Client: My target is a DUF3791 domain-containing protein from Bacteroidales: MCKLTKIERFQLFCLESFKNAADIKASAAFQLFKQTAVFDYLANGYEVLHTQGKNFIIADIKDYILQRK

The starting design is a 92-residue minibinder: GPPLTLREQAERAAEEGFEEFKRENQGTMTPEQLESARRRLPFFAAARGFTNEQWYEYFDVRFQADDADDPAERARLIAEADRLLDEFEAQN

Predicted structure:
């Protein structure tokens, strides 16, 4: 039985943290992440991003989304 | 006994993964926020091994189900998500 990876846990952490900070539904946050490829960004940047604080990561995701909407 | 379904495997992986998730995040997440994550962790576990297209198609339905207010609509969306899991498992 394969364990969830650290990247998968990180992607969920980011989705939940973003939806909580933005005060929106999880499905809305998911659509935004899908439309702007945030999940791929998080996987590709895991080694650097996961070491940062929650507020930094949320701000970085907001900037990433704004550049791609 | 019979082998676990993809859904059952996902639930078990999510149970184990949640203990690690909680340890990683309990200093910055409230119990309510941790419970929200616990409910969604199985979505990530179930989609392991999917292509990106399959992953997004499953997540589109499952996140809508999770946020549906109408119990009949939620049940319908959960059934559709379960059907996608079976379909994608057969394809892979």

Where does it sit?

Consultant: Its three helices cover a largely helical surface of the target. There, the nonpolar L4, L12, F13, L15, F30 and F39 lie among charged residues such as R9, E16 and K34. The structures and binding effects I describe are all computed, and would take experiments to confirm.

Client: What about R40K in the binder's second helix? R40 forms a salt bridge with target E16, touches A26 and lies near the like-charged K19.

Consultant: The swap is predicted to be neutral, so the start remains the best design so far. Lysine keeps the bridge to target E16 and touches L12 instead of A26. Either positive side chain seems to serve.

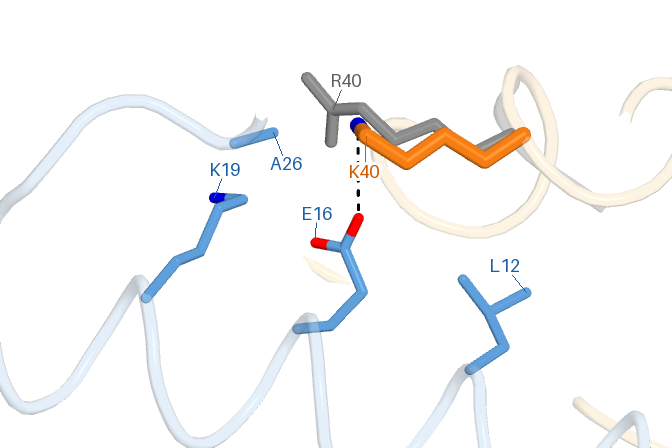
R40K beside target L12, E16, K19 and A26, with the old side chain gray, the new one orange and target residues blue. Dashes in these pictures mark polar contacts in a single prediction; some don't hold up in repeat predictions, and the text doesn't count them.

Client: And F63T in the third helix, where the binder's ring rests against target L15, A26, S27 and F30?

Consultant: Computed binding goes down sharply. Threonine reaches only target S27, and is probably too short to cover this mostly nonpolar patch.

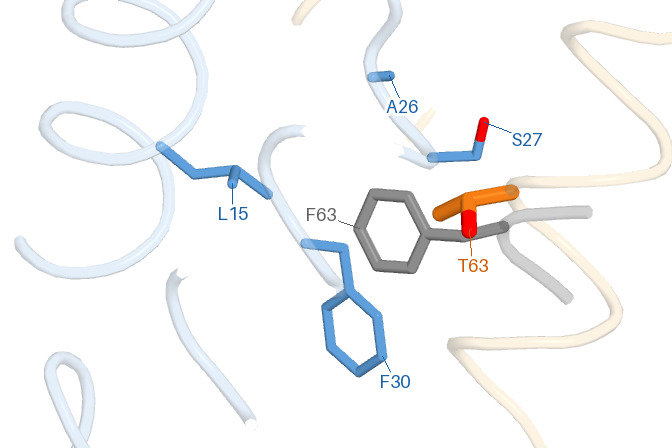
F63T with target L15, A26, S27 and F30.

Client: Suppose we combine A14G and W55Y. Binder A14, in the first helix, grazes target L4, while W55, in the third, lies against target F39.

Consultant: That variant scores below the start. Glycine still grazes target L4, but tyrosine loses F39 and only brushes Q11. The lost aromatic contact could be responsible, as could glycine's tendency to loosen a helix; the pair doesn't separate them.

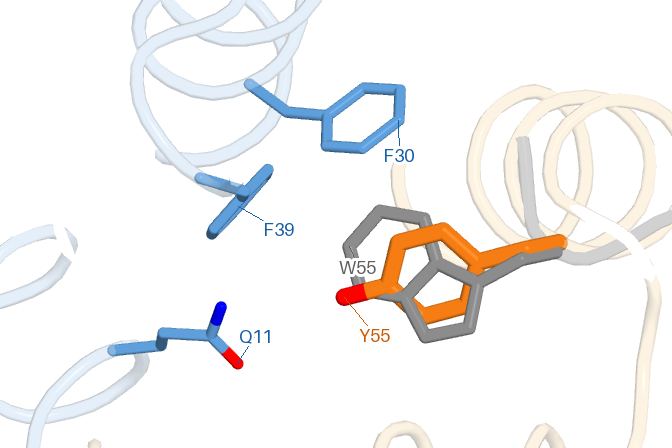
W55Y with target Q11, F30 and F39.

Client: What of F63W with D67M? Binder F63 covers the patch around target L15, and D67, a turn along, touches target K25 and hydrogen-bonds to the side chain and backbone of S27.

Consultant: Together they are expected to hurt badly. Tryptophan keeps the same target neighbors, whereas methionine makes no lasting contact. Losing the aspartate's hydrogen bonds is a plausible cause, though the bulkier ring may also fit poorly.

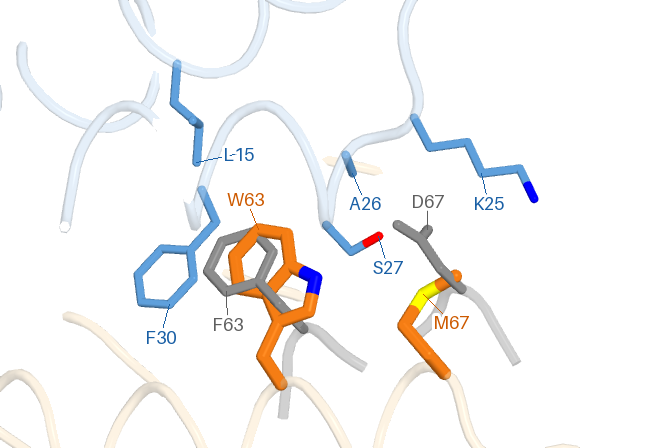
F63W and D67M with target L15, K25, A26, S27 and F30.

Client: How does F59S fare? That third-helix ring of the binder leans on target F30.

Consultant: It is predicted to weaken binding. Serine still touches target F30, but presumably offers much less nonpolar surface than a second ring does.

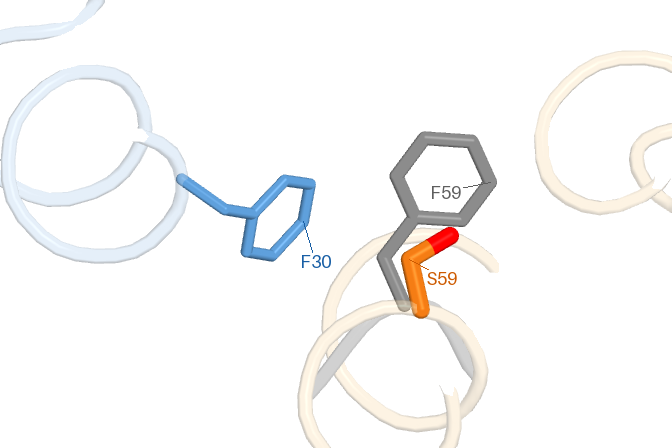
F59S with target F30.

Client: And R12M in the first helix, where the binder's arginine touches target M1?

Consultant: Computed binding is essentially unchanged, and the swap isn't kept. Methionine touches target M1 too, which suggests this contact has no need of a charge.

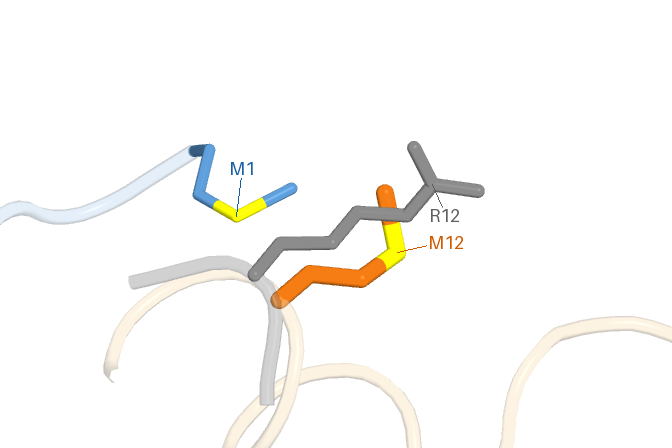
R12M with target M1.

Client: Take Q9I with F44A. Binder Q9, in the first helix, just brushes target M1, and F44, in the second, nestles against target Q11, L12 and F39.

Consultant: The pair is predicted to be strongly deleterious. The binder can't be placed reliably, so I have no new contacts to describe. Removing a ring from the middle of the interface is the likelier cause, but Q9I may contribute.

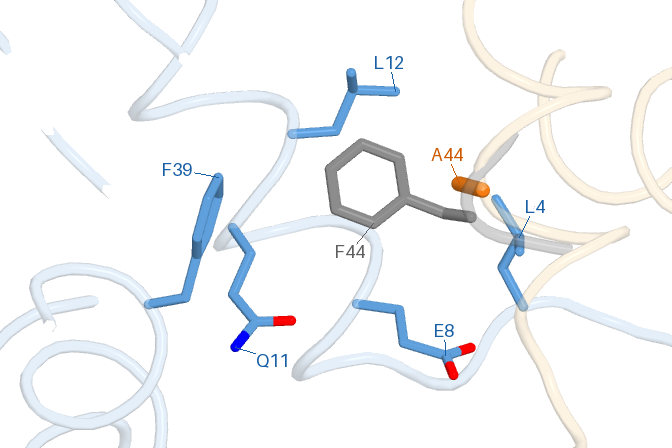
F44A with target L4, E8, Q11, L12 and F39.

Client: What about R40Y, replacing the binder arginine that pairs with target E16?

Consultant: It scores below the start. Tyrosine touches target L12 and A26 but forms no salt bridge, and binder F44 loses target F39. Since lysine is tolerated, the positive charge probably matters here.

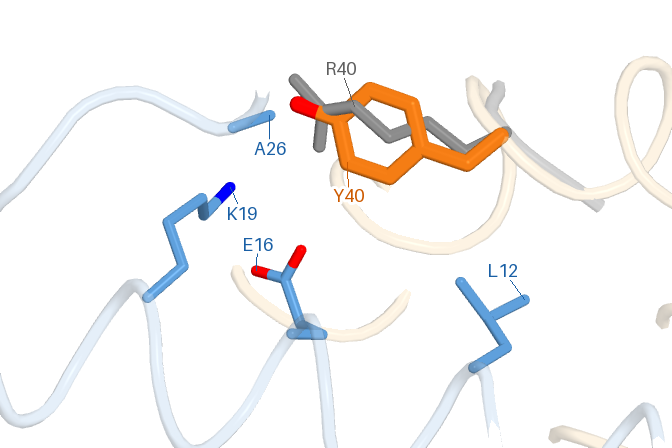
R40Y with target L12, E16, K19 and A26.

Client: And D60H in the third helix? Binder D60 hydrogen-bonds to target Q31 and forms a salt bridge with K34.

Consultant: Computed binding drops steeply. Histidine preserves the hydrogen bond to target Q31 but loses K34 altogether. That points to the charge pair as the valuable part.

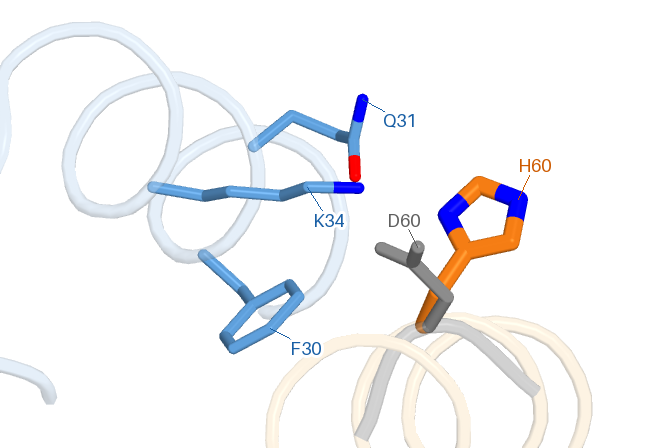
D60H with target F30, Q31 and K34.

Client: What does F44L do by itself, at the binder ring that meets target Q11, L12 and F39?

Consultant: It is expected to hurt a great deal. Leucine gives up those contacts and touches only target E8. Being nonpolar is apparently not enough; the spot seems to need the ring's reach and flat shape.

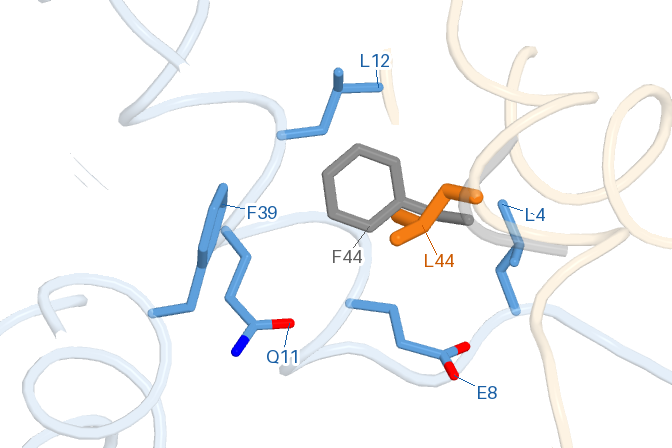
F44L with target L4, E8, Q11, L12 and F39.

Client: Consider F21T plus R40Q. Binder F21, in the first helix, sits against target R9, L12 and F13, and R40 has its bridge to target E16.

Consultant: The variant scores far below the start. Threonine only skims target R9, and glutamine touches L12 with no bridge to E16. Binder F44 also slips off target Q11 and F39. Both nonpolar cover and a charge pair are gone, so I can't apportion the blame.

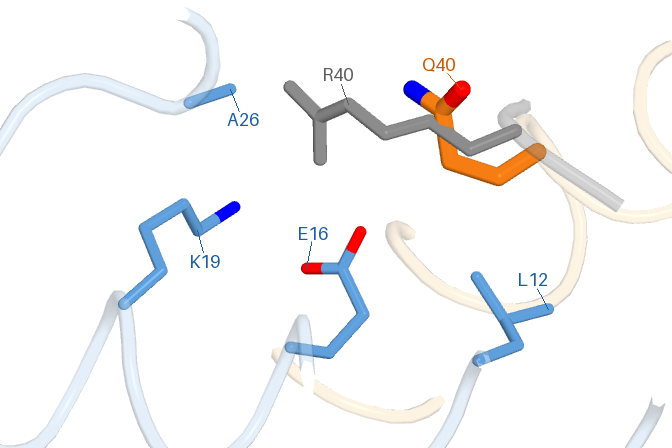
R40Q with target L12, E16, K19 and A26.

Client: How about F63E, putting an acid where the binder's ring meets target L15, A26, S27 and F30?

Consultant: It is predicted to weaken binding greatly. Glutamate loses target L15 while keeping the rest, and likely pays a price for holding a charge against nonpolar surface. Threonine loses L15 as well, so covering it may matter.

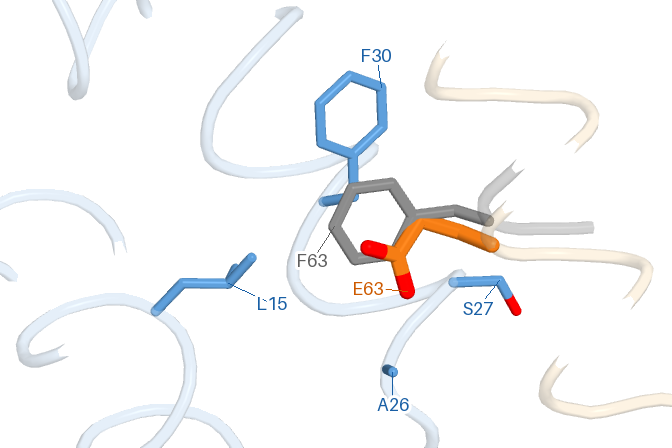
F63E with target L15, A26, S27 and F30.

Client: And R12K with Q64N? Binder R12 touches target M1, while Q64, in the third helix, grazes target S27.

Consultant: The pair is predicted to be beneficial and becomes the best design so far, so both swaps carry forward. Lysine has no persistent target contact, and asparagine still only grazes target S27. Elsewhere, binder E24 lies more snugly against target R9, and binder D60 gains target F30. The swapped residues' contacts don't explain the gain, and neither can be credited alone.

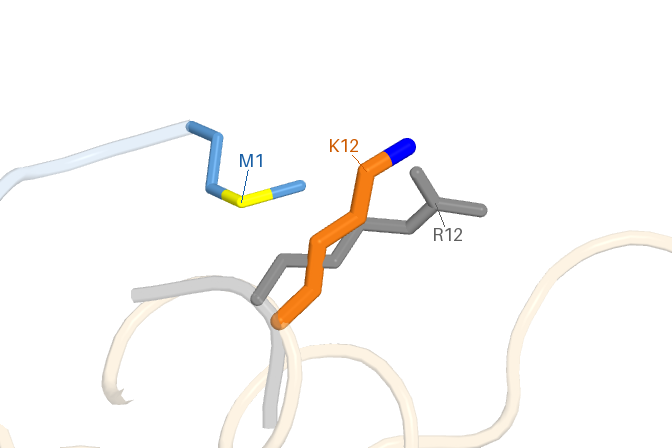
R12K with target M1.

Client: What happens with F44L on this new background, where binder F44 touches target E8, Q11, L12 and F39?

Consultant: Computed binding goes down a long way. Leucine contacts target L4 and E8 but misses Q11, L12 and F39, again suggesting it can't fill the ring's place.

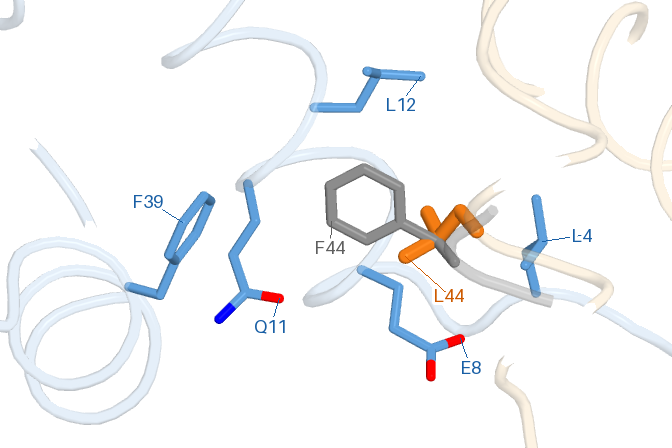
F44L with target L4, E8, Q11, L12 and F39.

Client: What about N25Y in the binder's first helix? The asparagine touches target F13.

Consultant: It is expected to help, and joins R12K and Q64N in the best design so far. Tyrosine keeps target F13 and extends to R9 and F10. Its ring probably covers aromatic surface that the small, polar asparagine leaves exposed.

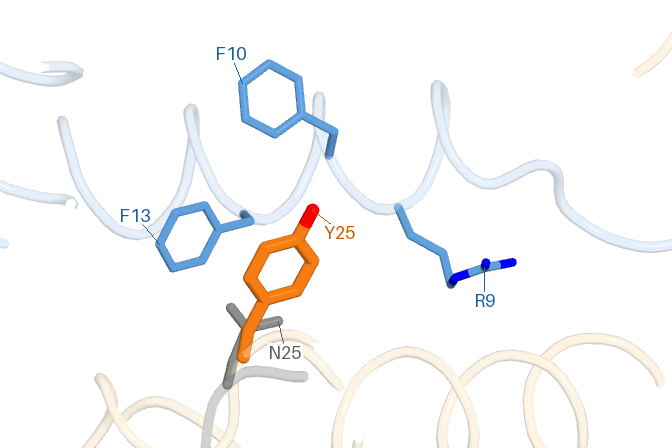
N25Y with target R9, F10 and F13.

Client: With that tyrosine present, how does F44L do? Binder F44 lies against target Q11, L12 and F39.

Consultant: It scores far below the best design so far. Leucine is left with target E8 alone, and binder Y25 loses target R9. The added ring at one position doesn't seem to compensate for the missing ring at the other.

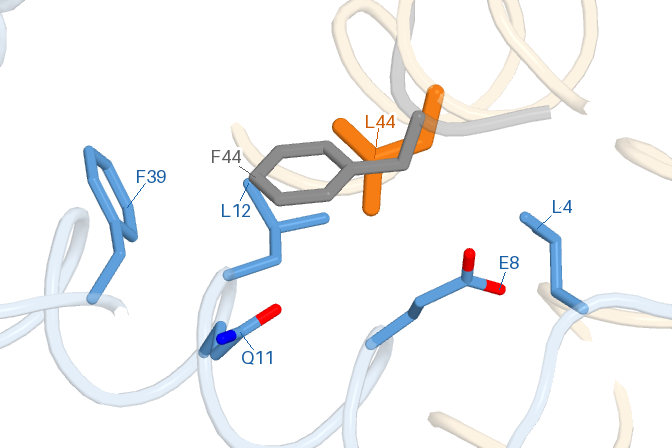
F44L with target L4, E8, Q11, L12 and F39.

Client: And A13Y with F59V? Binder A13, in the first helix, touches target M1, and F59 leans on target F30.

Consultant: That combination is predicted to be deleterious and isn't kept. Tyrosine leaves target M1 and only brushes C2, while valine still touches F30. A smaller residue at binder position 59 may be costly, as with serine, but the tyrosine could share the blame.

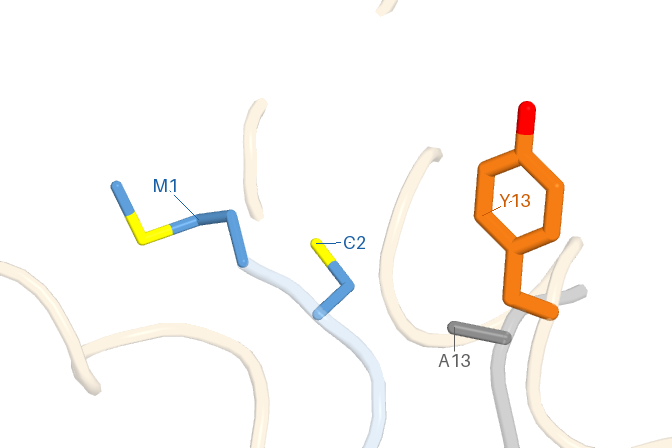
A13Y with target M1 and C2.

Client: Which design comes out best overall?

Consultant: The one carrying R12K, N25Y and Q64N. It scores far above the start, and its interface is predicted with confidence. Its sequence is: GPPLTLREQAEKAAEEGFEEFKREYQGTMTPEQLESARRRLPFFAAARGFTNEQWYEYFDVRFNADDADDPAERARLIAEADRLLDEFEAQN

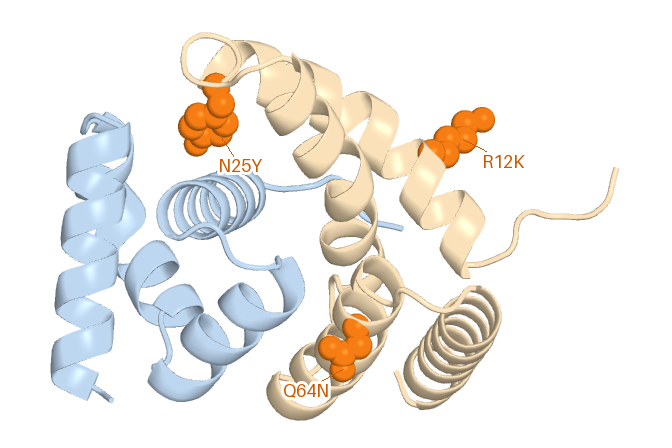
The whole final complex, with the target pale blue, the binder pale orange and side chains that differ from the start as orange spheres.

Client: So what does this target want from a binder?

Consultant: The predictions favor aromatic rings over its nonpolar patches. The clearest cases are binder F44 against target Q11, L12 and F39, and binder F63 against target L15, A26, S27 and F30. They also favor binder F59 on target F30, and binder Y25 across target R9, F10 and F13.

Around those rings they favor complementary charges: aspartate at binder position 60 for target K34, and arginine or lysine at 40 for target E16. Binder F21, W55 and D67 look worth keeping too, though each is changed only alongside another swap. Binder position 12 appears tolerant.

The predictions argue against shrinking the rings, even to leucine at 44, against placing a charge at 63, and against giving up the salt bridge at 40 or 60.